# Reshaping a nanobody against N-alpha-acetyltransferase 40

A tyrosine on a helix, touched by both CDR1 and CDR3 of the starting nanobody, was the landmark of this site on N-alpha-acetyltransferase 40 from Paramuricea clavata. Every structure and outcome here was computed, and none was tested experimentally.

Target: MSEDNAWYLIAKDGSGKAVGLSHFRFDLDNEIEVLYCYEIQLDKSVRNKGLGKFIMQILQLLAHRYNMQKVMVTVFKDNEKAVNFFTKLLKFEIDETSPSYYDPLHPEGYCYEIMSRPVMKTAS

Starting nanobody: EVQLAESGGGLVEPGGSLRLSCAASGRTDSIIIMGWGRQAPGKQRELVATIRIDGSAYYVDSVKGRFTISRDNAKNTVYLQMNSLKPEDTAVYYCNAARERPYRTASRSWGQGTQVTVSS

Structure prediction before any mutation:
């Protein structure tokens, strides 16, 4: 997989210091064009202030602008804060390509889920 | 990109046996899981048995001890031996395969199905 399709969002504070980062890519997954969010990193000084939600909203708008069908992430099951952030706050759902769908008779073999949210004009 | 061809369905008496076969062709080099699902009238399709490329097999509780899944990796073929069949096993049985994809995802393909009818 080439690194030349990697994109970065950098959040800076009032002094110009970088306090947040998102690494994402535009990709083709199972013949569907997607924005895949690899990571969101927030400096501890700005965590729990809504910056994560704001960054993900920007990614949703970029996915819409570039005609992607969904935004996707990998979430570790034991990271309760991340699970709640994506499912409850951002309304992401488990994607059909996640282990819960492709290997549901052996769920204990996986520590993660793939989550996604569709890109729709009327989604709010 | 993966084609799945099922065979072996039919009509059988309660207590009888059937053996289903499914051959995969096309893009088979990334298959990590093969399996069988079924759809009874008016119900959603459900997986009943899966087998990984290492031979590890998993079953839904309702078929444990009665159904056995096996595979022949050289032929990309999976089998479902169905013993002690009950009327509630009546369904269209679908072969499926999961192909490995980037980001630890997998895509699942389904066959066209073969009818199994258990009639008293």
């Amino acid at each position: 997989m080439s690194e030349d399709n990697a994109w970065y969002l950098i959040a800076k504070d009032g002094s110009g210091k970088a306090v947040g980062l998102s690494h994402f890519r535009f990709d083709l997954d199972n013949e569907i064009e997607v924005l895949y969010c690899y990571e969101i990193q927030l400096d501890k000084s700005v965590r729990n202030k809504g910056l994560g939600k704001f960054i993900m909203q920007i990614l949703q708008l970029l996915a819409h602008r570039y005609n992607m069908q969904k935004v996707m992430v990998t979430v570790f099951k034991d990271n309760e804060k991340a699970v709640n952030f994506f499912t409850k706050l951002l309304k992401f759902e488990i994607d059909e390509t996640s282990p819960s769908y492709y290997d549901p008779l052996h769920p204990e073999g996986y520590c993660y889920e793939i989550m996604s949210r569709p890109v729709m004009k009327t989604a709010s | 990109e993966v084609q799945l061809a099922e065979s072996g369905g039919g009509l059988v008496e309660p207590g009888g046996s059937l053996r289903l076969s499914c051959a995969a062709s096309g893009r088979t080099d990334s298959i990590i899981i093969m399996g069988w699902g079924r759809q009874a009238p008016g119900k959603q399709r459900e997986l009943v048995a899966t087998i990984r490329i290492d031979g590890s097999a998993y079953y839904v509780d309702s078929v444990k001890g009665r159904f056995t899944i096996s595979r022949d990796n050289a032929k990309n073929t999976v089998y479902l031996q169905m013993n002690s069949l009950k009327p509630e096993d009546t369904a269209v049985y679908y072969c499926n395969a999961a192909r490995e994809r980037p980001y630890r995802t997998a895509s699942r393909s389904w066959g066209q199905g073969t009818q199994v009818t258990v009639s008293s």

Numbering is sequential along each chain, without an antibody scheme. That tyrosine, target Tyr102, lay near a loop running from Asp103 to His106, while the binder's CDR3 reached an acidic patch around target Asp27 and Asp29. Each design was compared with the best so far, called the template.

## 1. T105R

Thr105 in the binder's CDR3 rested against target Thr97 and Ile114. Predicted binding showed a large gain over the start, and this design became the template. Arginine kept the same partners, so the contacts did not explain the gain, though positive charge may have suited the acidic surroundings.

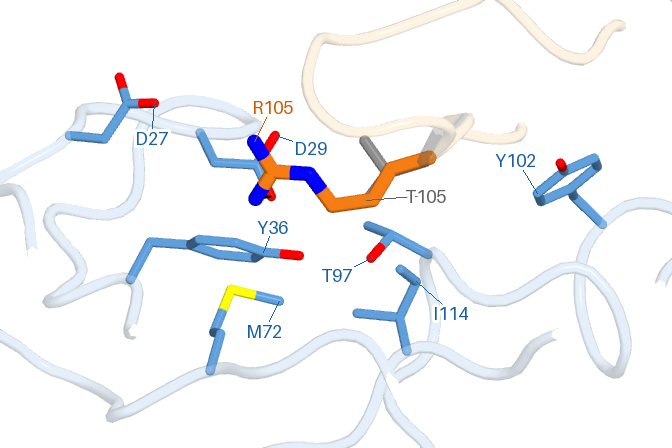
T105R, with the old side chain gray, the new one orange and target residues, including Asp27, Thr97 and Ile114, blue. In every panel, a dashed line is a polar contact in that particular model; some don't hold up in repeat predictions, and the text doesn't count them.

## 2. R101L

CDR3's Arg101, originally salt-bridged to target Asp29, now only grazed Asp29 and Asn30. Leucine was beneficial for modelled binding and was carried forward. It merely brushed target Thr97, so the benefit perhaps came from shedding a long, poorly engaged side chain.

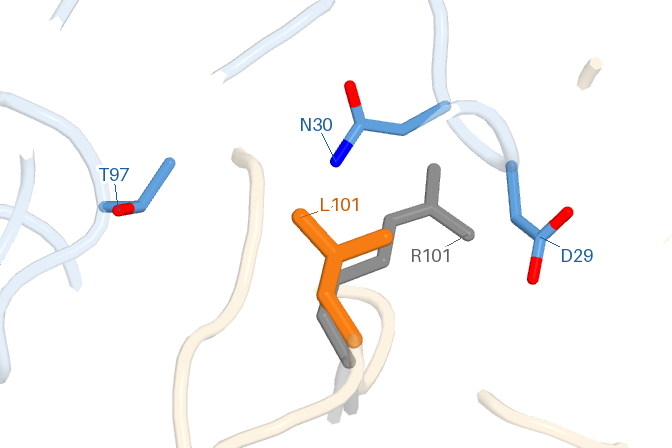
R101L beside target Asp29, Asn30 and Thr97.

## 3. A98L

Ala98, at the base of CDR3, sat against target Tyr102. Leucine made for a worse predicted binder, so alanine stayed. Leucine still met Tyr102, but binder Ile33 lost its contact with that residue, and binder Arg108 lost its hydrogen bond to the target Tyr101 backbone. The added bulk probably displaced these neighbours.

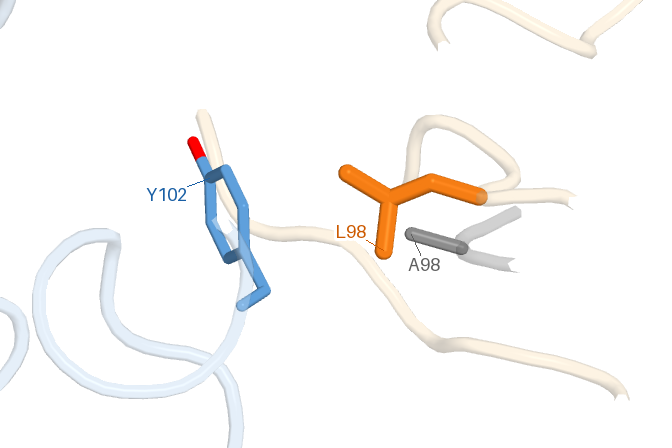
A98L beside target Tyr102.

## 4. A106P

CDR3's Ala106 formed a backbone-to-backbone hydrogen bond with target Thr97 and leaned on Tyr102. With proline, expected affinity sank far below that of the template, which was retained. No reliable pose emerged. Proline lacks an amide hydrogen and constrains the backbone, either of which could have spoiled the pairing.

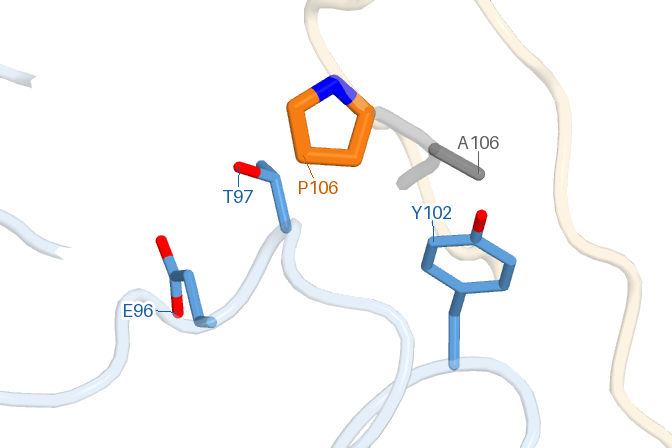
A106P laid onto the template's pose, with target Glu96, Thr97 and Tyr102.

## 5. A106E

The same alanine, held against target Thr97 and Tyr102, became glutamate. Computed binding was sharply reduced, and the replacement was dropped. The nanobody could not be placed with confidence. Since glutamate keeps its amide hydrogen, lack of room offered a likelier shared explanation.

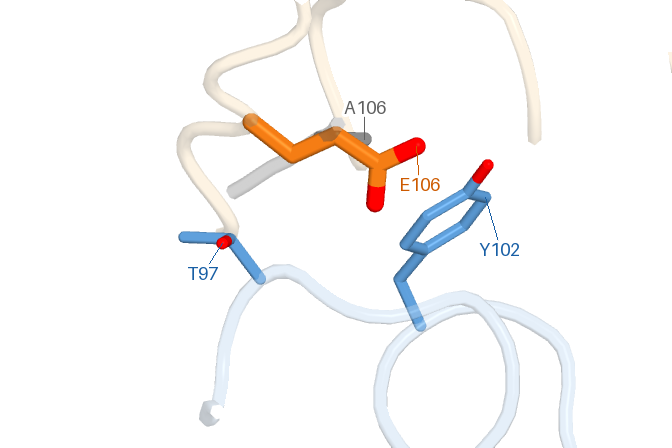
A106E laid onto the template's pose, with target Thr97 and Tyr102.

## 6. P102K+R105G+R108Q

In CDR3, Pro102 skimmed target Asp27, while Arg105 by now formed a salt bridge with Asp27 and lay against Met72, Thr97 and Ile114. Binder Arg108 hydrogen-bonded to the target Tyr101 backbone. With all three replaced, the predicted complex was tighter, and this became the template.

Lys102 took over the salt bridge, Gly105 made only glancing contact, and Gln108 kept the hydrogen bond while resting on target Tyr102. Binder Leu101 also settled against target Asn30 and Thr97, and binder Tyr103 against Asp29. The loop may have seated more closely, but no single replacement could be credited.

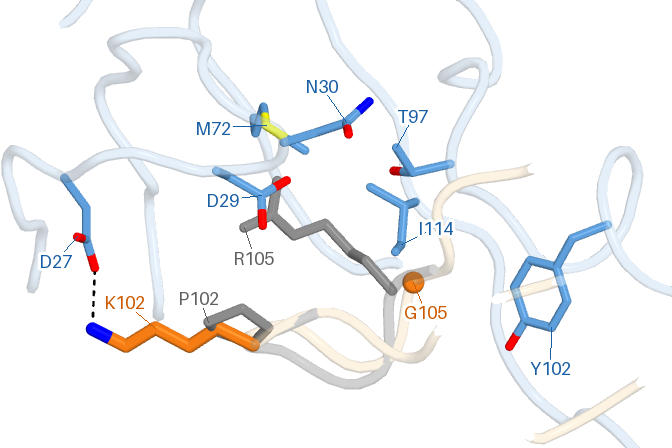
R105G and P102K, with target residues including Asp27, Met72, Thr97 and Ile114.

## 7. R104G

CDR3's Arg104 lay against target Tyr112 and hydrogen-bonded through its backbone to Tyr102 and Tyr112. The predicted result was parity with the template, which kept arginine. Glycine lost the packing but preserved the bonds, suggesting that the backbone mattered most here.

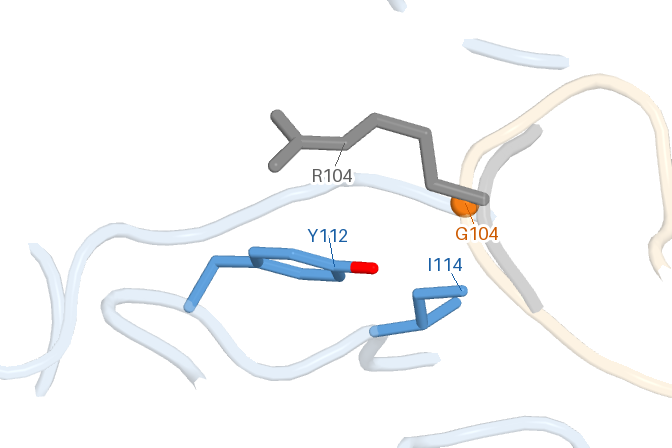
R104G beside target Tyr112 and Ile114.

## 8. L101Y+R104L+A106E

Within CDR3, Leu101 contacted target Asn30 and Thr97, Arg104 lay on Tyr112, and Ala106 paired with Thr97. The combination was severely detrimental to modelled binding and was discarded. It gave no trustworthy pose. A106E had done likewise alone and was probably sufficient, leaving the other replacements unjudged.

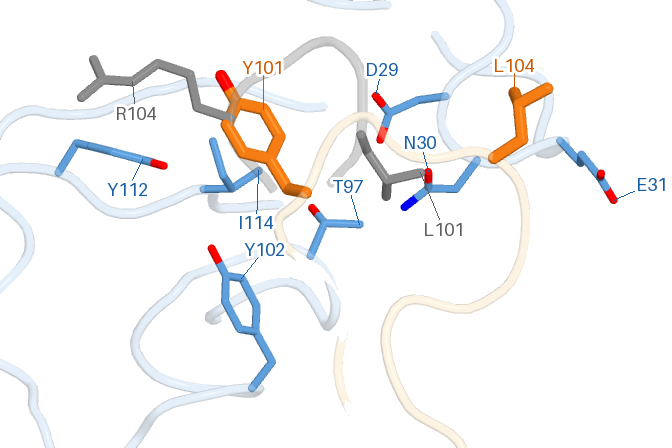
L101Y and R104L, with target residues including Asn30, Thr97 and Tyr112.

## 9. R52T

Arg52 in CDR2 made a salt bridge with target Asp103 and a hydrogen bond to Tyr110. Threonine made for an essentially unchanged binder in the prediction and was not adopted. It found no consistent partner. The arginine's polar contacts may have done little more than repay the cost of displacing water.

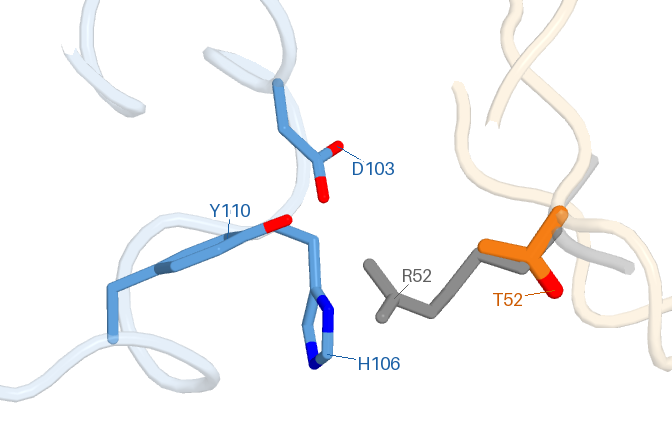
R52T beside target Asp103, His106 and Tyr110.

## 10. T50V+A106Y+S107Y

CDR2's Thr50 lightly touched target Asp103 and Leu105; in CDR3, Ala106 met target Thr97 and Tyr102, and Ser107 hydrogen-bonded to Asn30. Expected affinity fell far below the template's, and none of these replacements was kept. No dependable pose remained. Tyrosine at 106 was the natural suspect, although this design did not isolate it.

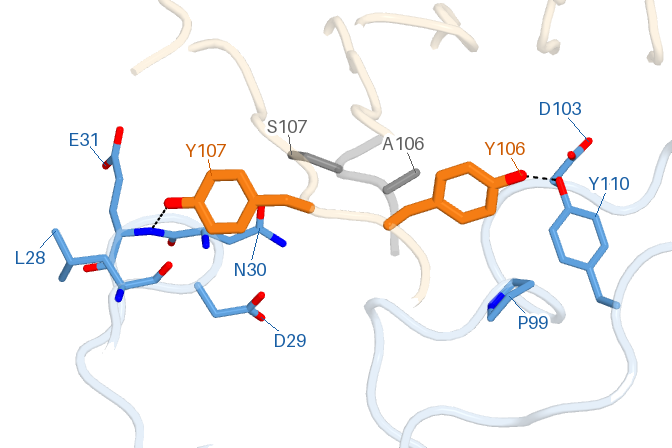
A106Y and S107Y, with target residues including Asn30, Pro99 and Tyr110.

## 11. I33H

Ile33 in CDR1 pressed against target Tyr102 and Asp103. Computed binding after the replacement was about the same, so isoleucine stayed. Histidine retained contact with Tyr102 and hydrogen-bonded to its backbone, while binder Ile32 reached Tyr102 and binder Leu47 reached target Leu105. These additions perhaps only offset the lost Asp103 contact.

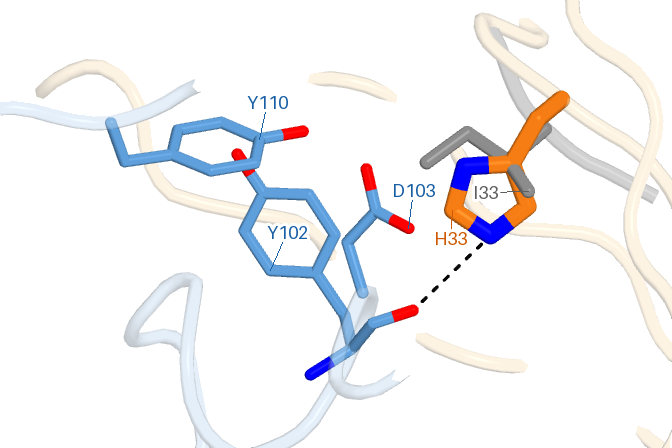
I33H beside target Tyr102, Asp103 and Tyr110.

## 12. T50F

Binder Thr50 sat just within reach of target Asp103 and Leu105. When phenylalanine was introduced, the predicted complex was much weaker, and the template stood. No convincing pose was found; the ring was probably too large to fit against that loop.

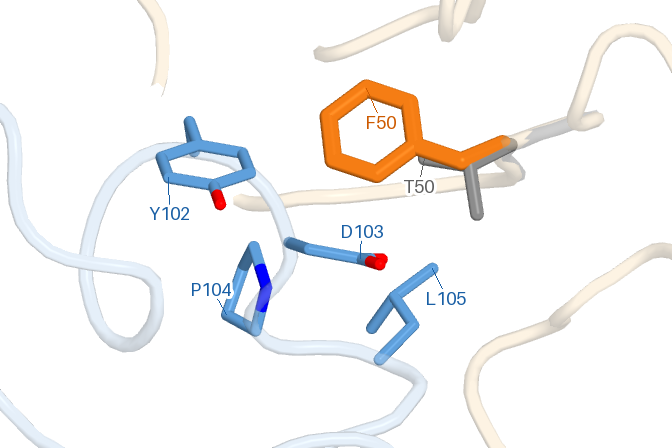
T50F laid onto the template's pose, with target Tyr102, Asp103, Pro104 and Leu105.

## 13. Y59S

CDR2's Tyr59 only brushed target Leu105. Modelled binding came out on a par with the template, which kept tyrosine. Serine made the same faint contact, as one might expect at the rim of an interface.

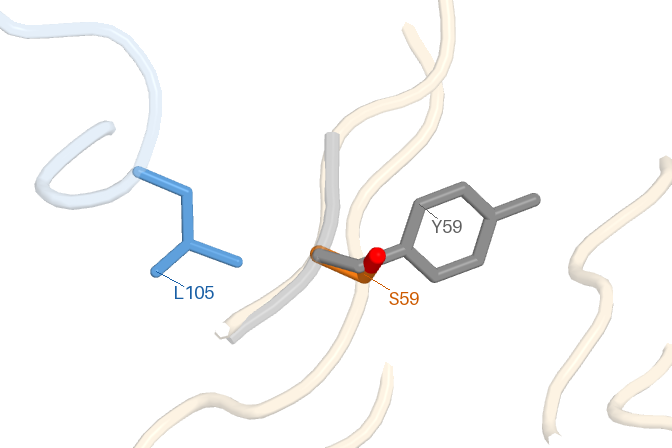
Y59S beside target Leu105.

## 14. T50V

Binder Thr50, in light contact with target Asp103 and Leu105, now became valine alone. This was neutral for predicted binding and was not carried forward. Valine nestled against Leu105, and binder Tyr103 regained a hydrogen bond to target Tyr38. A threonine-sized residue apparently fitted, which pointed to the CDR3 tyrosines as the trouble in design 10.

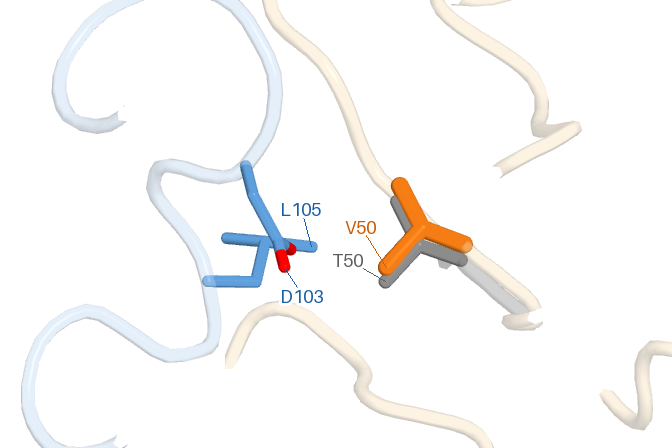
T50V beside target Asp103 and Leu105.

## 15. R52I

Binder Arg52, the partner of target Asp103 and Tyr110, became isoleucine. This made for a far worse predicted binder and was set aside. The nanobody adopted a different pose, with Ile52 against target Leu61 and His64. Because threonine had been tolerated, the lost salt bridge alone could not account for this; a wholly nonpolar residue may have suited the original polar surroundings poorly.

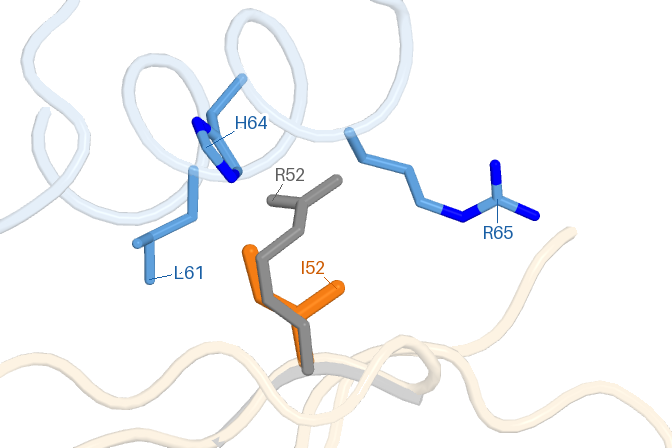
R52I, with the old binder laid onto the new pose beside target Leu61, His64 and Arg65.

## 16. A106W

Binder Ala106, paired with target Thr97 and touching Tyr102, became tryptophan. Expected affinity dropped far below the template's, so alanine remained. The pose was again uncertain, consistent with a space too tight for more than a methyl group.

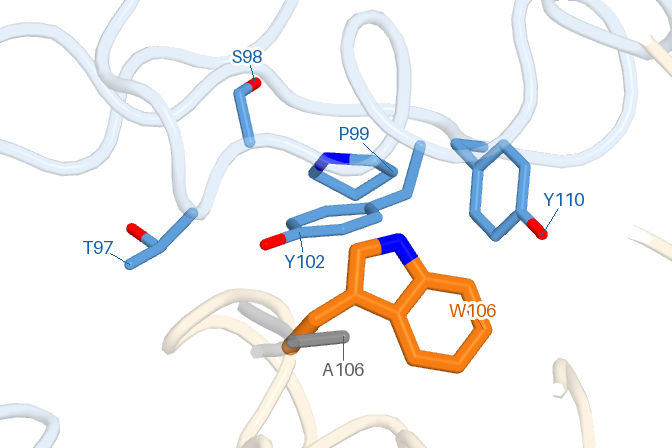
A106W, with target residues including Thr97, Pro99 and Tyr102.

## What the target wants

The best overall was design 6, carrying R101L+P102K+T105G+R108Q relative to the start. It was predicted to bind far better than the starting nanobody, with a confidently modelled interface.

Final nanobody: EVQLAESGGGLVEPGGSLRLSCAASGRTDSIIIMGWGRQAPGKQRELVATIRIDGSAYYVDSVKGRFTISRDNAKNTVYLQMNSLKPEDTAVYYCNAARELKYRGASQSWGQGTQVTVSS

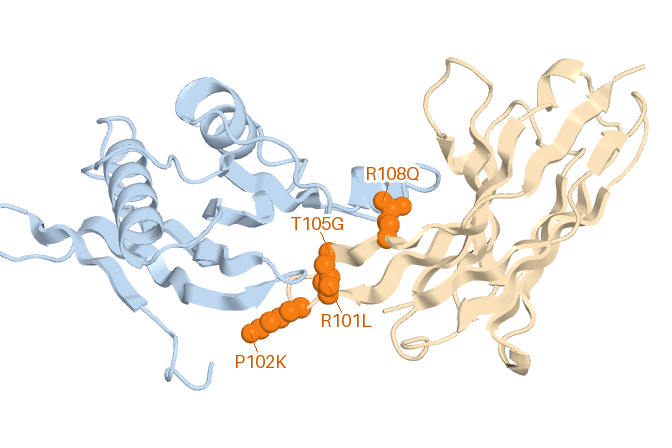
The final complex, with the target pale blue, the binder pale orange and the side chains that differ from the start as orange spheres.

The predictions favored a CDR3 anchored through its backbone, with binder Ala106 bonded to target Thr97 and position 104 to target Tyr102 and Tyr112. Target Tyr102 was best enclosed by alanines at binder positions 98 and 106, alongside Ile33 and Gln108. At target Asp27, the best design offered a positive charge from Lys102 and a hydrogen bond from Tyr103, whose ring lay against target Tyr36 and Tyr38. Leucine was preferred to arginine at binder position 101. Binder Leu47 and Tyr58 covered the target's Pro104 to His106 stretch but, like Tyr103, were never varied.

The predictions also favored a small residue at binder position 50 and a polar one at 52, and tolerated His33, Ser59 and Gly104. They argued against bulk at 50 or 98, isoleucine at 52, and every replacement tried for Ala106.